The binder covers a surface of the DUF2846 domain-containing protein from Halieaceae that is made up of several strands, the neighbouring loops and a short helix near the C-terminus. It is an 87-residue minibinder with three helices and two strands. Every structure and effect described here is a prediction, and none rests on a binding measurement.

Target sequence: MSIRSVVVAAAALSAALAYNPVATAAEDAAAPATIIIYRADESIKTSRLRPAIHINGGAVSRLDRDEVLVLERAPGAYTLDSSMPGTEAITLDLKPGATYYVHSELKMRGSQVESTLVEVEEQVARVQQPDIGSAI

Starting binder: DYRYYRRRVRQYRRALRRWPELMAALAAESGGYADGMPIRKIRKGRKEINLAADYLTPPESYPLYRYLRREYRRARRRLRRAERQQQ

Here is the predicted structure of the unmutated complex.
């Protein structure tokens, strides 16, 4: 029955659209937030260690010395962590359209590497890593 | 000394045991997206770089793995020394 098949397909498509392809897109199209995670100048002894950055437990990317990582996420709470043992996780509450800056730093402490994640203000981040200005 | 080195052994052992999971997660996300959102990287003097090739070339991961293994072995030696001193 072609008319019933057309009606069912149209109803399923309309239900999918009415279920919120547009409404979900409009809510999901609320301005995403940006997270900029960066490493700056560090000791040459830590330069080849590329720890992965984790967001909500999932590894996202490895981060080299002097590298800037730019991520977009829907507004909400996110936990940032590192694959380097001993790193203290931080939590960001992302607002629509806002940009957040996180300094990932590896430092030598004797023979060990200390790893930190610190949220910083934009001005601080831009001074520490001028390449953030190229992230436009 | 004993509790400090016991904690370090646990931390580094856990990181080493989870290494295959880390590499699998990074390989799965190597298409330049995470959670359906694009990822961009900028390296000194460059604008934007295609991230897919970067995820597929893990030689930099070997220095981190070697560091973890070295520190694990060192912590185990220190822990065994501390255990002997307790006896």
């Amino acid at each position: 029955m072609s008319i019933r098949s057309v009606v069912v397909a149209a109803a399923a498509l309309s239900a999918a659209l009415a279920y919120n392809p547009v409404a979900t897109a409009a809510e999901d199209a609320a301005a995403p937030a940006t997270i900029i995670i960066y490493r700056a100048d560090e000791s040459i002894k830590t330069s080849r260690l590329r720890p992965a950055i984790h967001i909500n437990g999932g590894a996202v990317s490895r981060l080299d010395r002097d590298e800037v990582l730019v991520l977009e996420r829907a507004p909400g709470a996110y936990t940032l962590d590192s694959s380097m043992p001993g790193t203290e996780a931080i939590t960001l509450d992302l607002k629509p359209g806002a940009t957040y800056y996180v300094h990932s730093e590896l430092k030598m402490r004797g023979s060990q590497v200390e790893s930190t994640l610190v949220e910083v203000e934009e001005q601080v981040a831009r001074v520490q890593q001028p390449d953030i200005g190229s992230a436009i | 000394d004993y509790r400090y080195y016991r904690r370090r052994v646990r931390q580094y052992r856990r990181a080493l045991r989870r290494w295959p999971e880390l590499m699998a997660a990074l390989a799965a996300e190597s298409g330049g997206y995470a959670d359906g959102m694009p990822i961009r990287k900028i390296r000194k003097g460059r604008k934007e770089i295609n991230l897919a090739a970067d995820y597929l070339t893990p030689p930099e991961s070997y220095p981190l793995y070697r560091y973890l293994r070295r520190e694990y072995r060192r912590a185990r030696r220190r822990l065994r020394r501390a255990e002997r001193q307790q006896q």

Each design is made from the reference, the best binder so far, and compared with it. Swaps are always in the binder, and the starting sequence is the first reference.

The first design carries Y12P in helix 1, where the tyrosine rests against target P85. The swap is predicted to impair binding severely, and the model cannot place the binder reliably. Proline removes the aromatic ring and lacks the amide hydrogen that a helix needs, so it probably costs both the contact and the local fold.

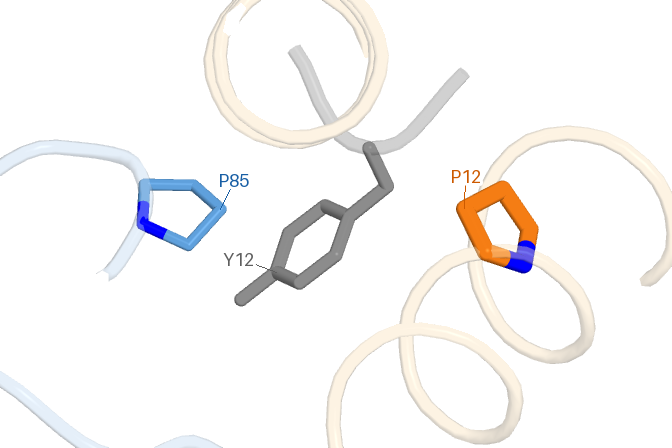
Y12P overlaid on the reference pose near target P85, with the old side chain in gray, the new one in orange and the target in blue. These views use one predicted model apiece and draw its polar contacts as dashes; the discussion ignores those that don't recur across predictions.

Y62D changes a loop tyrosine that has no consistent partner on the target. Predicted affinity increases greatly, and this design becomes the reference. The aspartate forms a salt bridge with target R62, which suggests that a negative charge turns an idle position into an anchor.

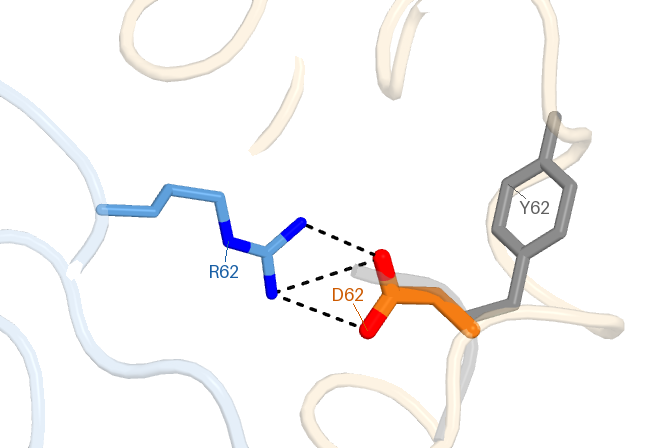
The binder swap Y62D beside target R62.

E29A replaces a helix 1 glutamate that grazes target A59 and V60. The design comes out ahead in the prediction and is carried forward. The alanine only brushes target V60, but binder L26, D35 and I39 gain packing against target A59, R73 and V60, respectively. Binder M37 loses its contact with target R73, and binder D54 its salt bridge to target R62. Removing a charge from beside nonpolar side chains may let the helix settle better.

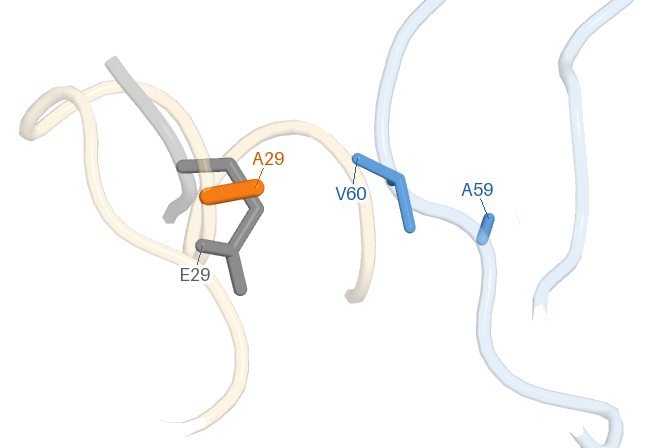
E29A with target A59 and V60.

The next design combines R8S and L64Y. Binder R8, in helix 1, hydrogen-bonds to target Q112, while binder L64, in helix 3, lies against target M84. The pair is less likely to bind, by the model, and is set aside. The serine has no lasting contact, whereas the tyrosine reaches target R50, P51, S83 and M84 and hydrogen-bonds to the last two. Elsewhere some contacts form and others break, including that of binder I39 with target V60. The larger ring may shift the binder, but neither swap is tested alone.

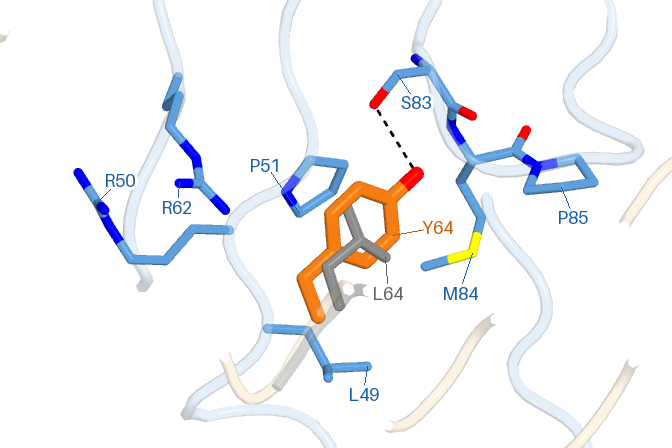
L64Y among target R50, P51, S83, M84 and their neighbours.

A34V alters a loop alanine that touches target V60, and R43G, made with it, removes a strand 1 arginine that forms a salt bridge with target D64. Together they are predicted to improve binding, and both enter the reference. The valine's backbone hydrogen-bonds to target R73, while the glycine makes only glancing contacts. Binder A29 now sits against target V60, and binder M37 against target P32 and R73, although binder K41 and K44 each give up an interaction. A better-seated loop could explain the gain, but the credit cannot be divided between the swaps.

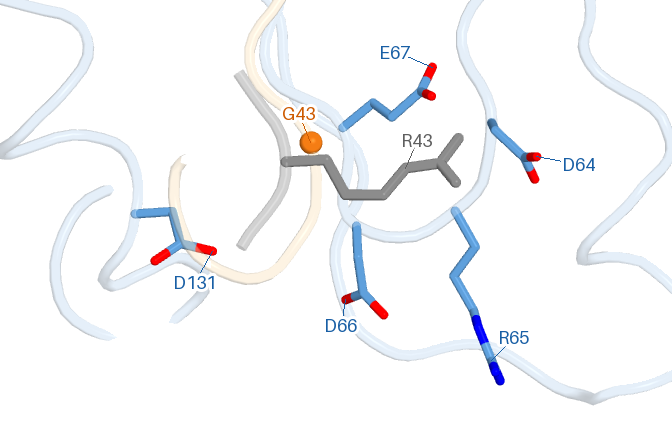
R43G near target D64, D66, E67 and D131.

M37F is paired with E71Q. The loop methionine contacts target P32, E72 and R73, and the helix 3 glutamate skims target S111 and Q112. Predicted affinity is essentially unchanged, so the reference stands. The phenylalanine keeps the same partners and adds target A74, and the glutamine hydrogen-bonds to the backbone of target S111. These added contacts bring no evident benefit.

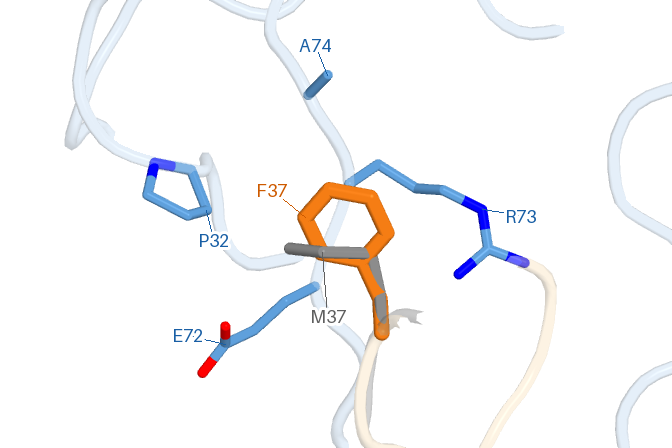
M37F with target P32, E72, R73 and A74.

D62Q replaces the loop aspartate that pairs with target R62. The design comes out far behind in the prediction, with no dependable bound arrangement. Glutamine can form hydrogen bonds but is longer and neutral, so the lost charge is a likely cause.

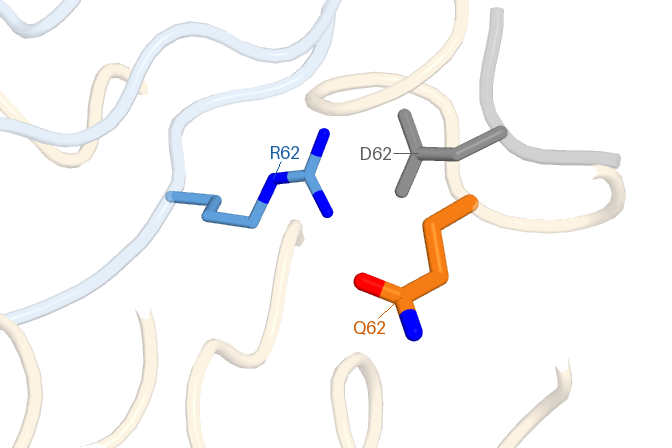
D62Q superimposed on the reference pose beside target R62.

L26Q changes a helix 1 leucine that nestles among target A52, A59, S61 and R62. Predicted affinity decreases, and the leucine stays. Of those partners the glutamine keeps only R62, and binder A29, V34 and D35 also lose contacts, despite gains earlier in the helix. A polar amide is probably a poor match for a patch lined by alanine methyl groups.

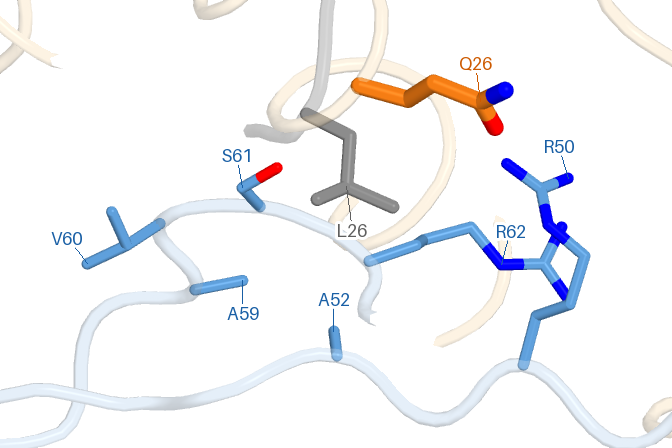
L26Q facing target A52, A59, S61 and R62.

P38E falls in strand 1, where the proline leans on target E72 and shares a backbone hydrogen bond with it. The prediction is about level, and the swap is not kept. The backbone bond survives, although the new glutamate brings a like charge close to target E72. Main-chain pairing seems to matter more here than the side chain.

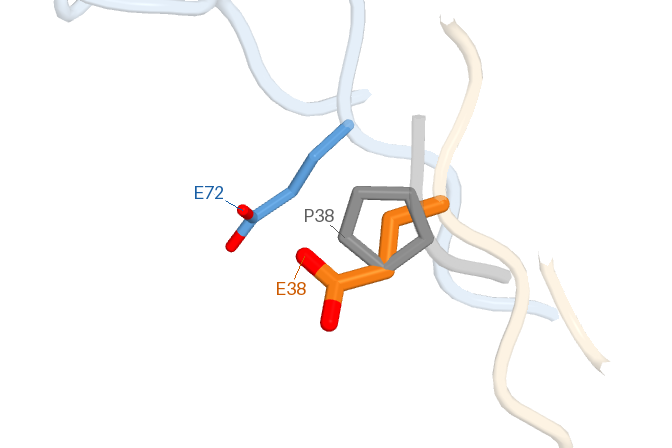
P38E next to target E72.

G45N adds a side chain to a loop glycine whose backbone hydrogen-bonds to target D131. By the model, this design is about as likely to bind as the reference, which is retained. The asparagine makes only faint contact with target D131, suggesting that the bond contributes little.

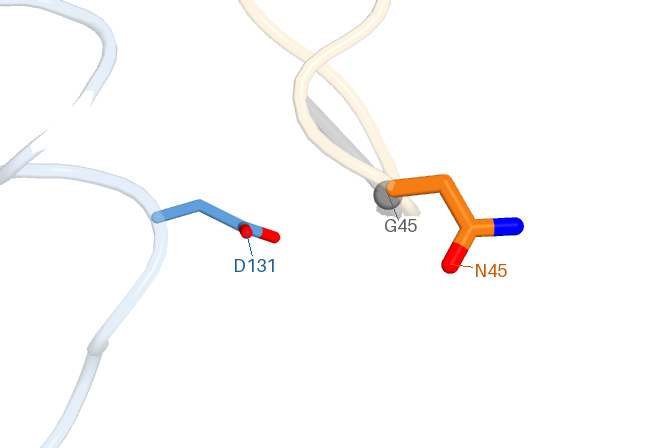
G45N near target D131.

E71H replaces the helix 3 glutamate at the fringe of target S111 and Q112. Predicted binding holds steady, and the reference is unchanged. The histidine lies against both residues and hydrogen-bonds to the backbone of target S111. As with glutamine here, the new bond may merely replace one to water.

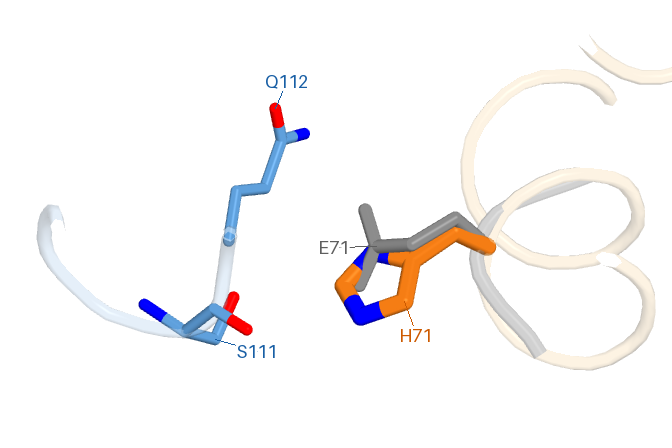
E71H with target S111 and Q112.

P63D and Y67M both lie in helix 3. The proline touches target R48, while the tyrosine covers target L49, M84 and V113 and hydrogen-bonds to the V113 backbone. The design roughly ties with the reference in the prediction and is not adopted. The aspartate adds a salt bridge to target R48, and the methionine retains only target M84. A gain may offset a loss, or both swaps may matter little.

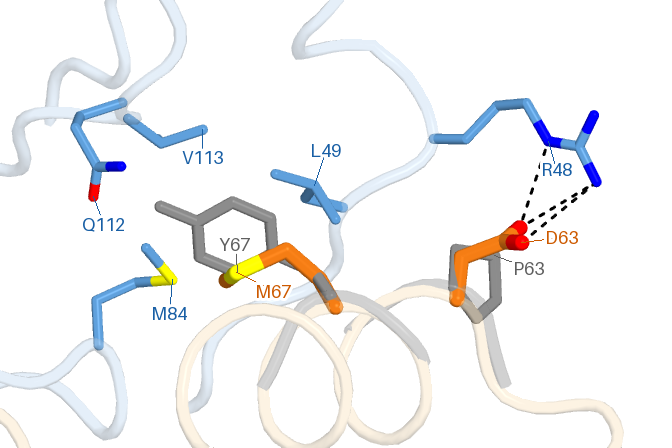
P63D and Y67M with target R48, L49, M84 and V113.

Y12L is combined with L51A. The tyrosine rests on target P85, and the helix 2 leucine scarcely reaches target S61. The pair is predicted to impair binding and is dropped. The new leucine hardly meets target P85, the alanine remains marginal, and binder P38 loses its backbone bond to target E72. Loss of aromatic packing on proline would fit both this result and Y12P, though L51A may also contribute.

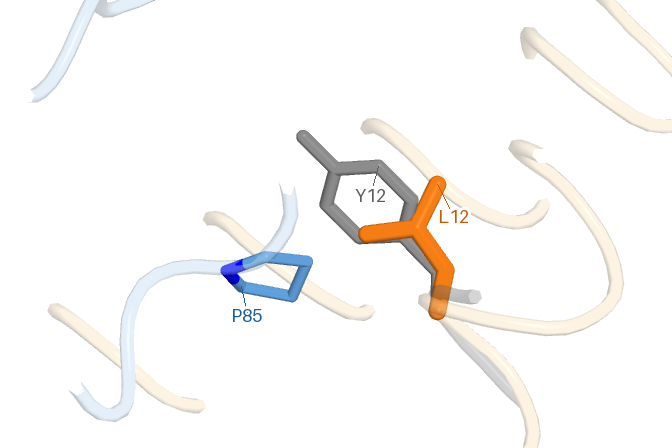
Y12L beside target P85.

D62W puts tryptophan in place of the aspartate that bridges to target R62. Predicted affinity decreases sharply, and the model finds no convincing placement for the binder. Tyrosine, glutamine and tryptophan all fare far worse than aspartate here, which points to a need for negative charge, perhaps together with small size.

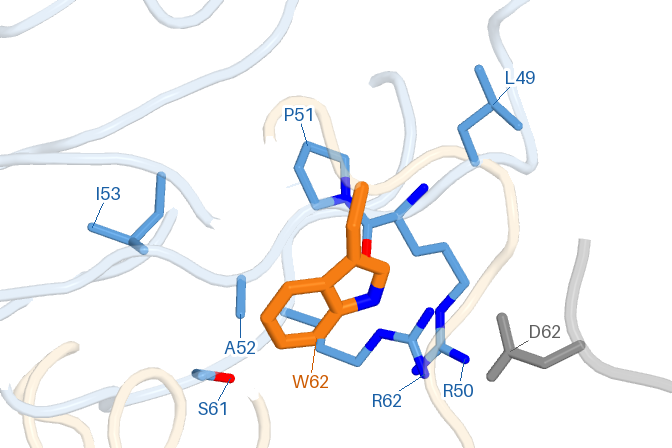
D62W overlaid on the reference pose near target R50, P51, A52 and R62.

A25E lengthens a helix 1 alanine that lies just within reach of target A59. There is no appreciable change in predicted affinity, and the alanine is kept. The glutamate presses against target A59 and hydrogen-bonds to its backbone, but the cost of drawing a charged group out of water may cancel any benefit.

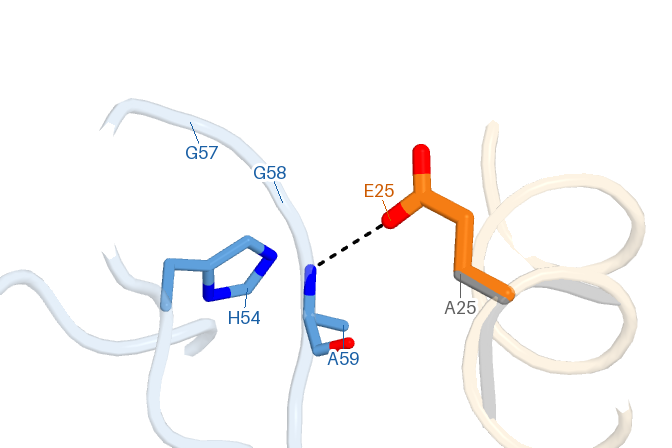
A25E with target H54, G57, G58 and A59.

R46G removes a strand 2 arginine that lies on target D131 and S134 and forms a salt bridge with the former. The design comes out about even in the prediction, leaving the reference in place. The glycine keeps little contact with either residue, so this salt bridge appears dispensable.

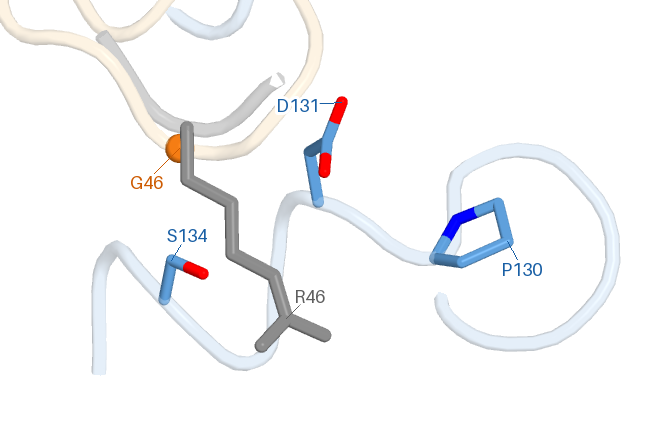
R46G near target P130, D131 and S134.

The best design of the series carries E29A, A34V, R43G and Y62D. It comes out far ahead of the start in the prediction, and its interface is modelled with confidence.

Final binder: DYRYYRRRVRQYRRALRRWPELMAALAAASGGYVDGMPIRKIGKGRKEINLAADYLTPPESDPLYRYLRREYRRARRRLRRAERQQQ

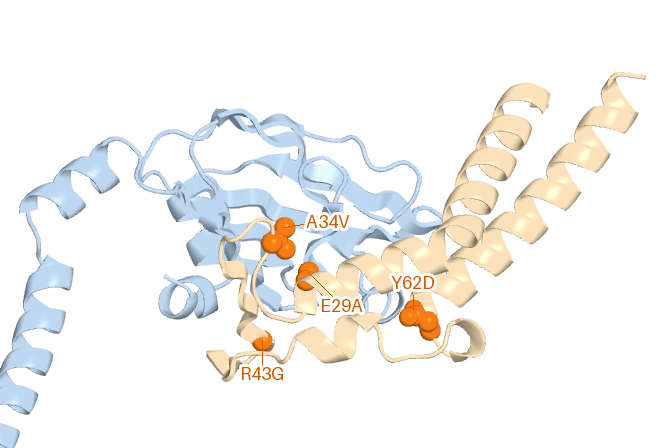
The final complex, with the target in pale blue, the binder in pale orange and the side chains that differ from the start as orange spheres.

Against this target, the predictions favor above all an aspartate at binder position 62, opposite target R62. They also favor a nonpolar side chain such as leucine at binder position 26 and alanine over glutamate at 29, covering the patch around target A52, A59 and V60. Binder Y12 is best kept against target P85, and binder V34 and G43 are favored as a pair. In the modelled interface, binder residues 38, 40 and 42 pair through their backbones with target E72, V70 and V68, while binder L64, Y67 and L68 cover the region of target M84 and P85.

The predictions argue against neutral or bulky replacements at binder position 62, a polar residue at 26, proline at 12, and the combination of R8S with L64Y. The swaps tried at binder positions 25, 37, 38, 45, 46, 63, 67 and 71, some only in pairs, leave predicted binding about the same, so an extra contact is not in itself a reason to keep a swap.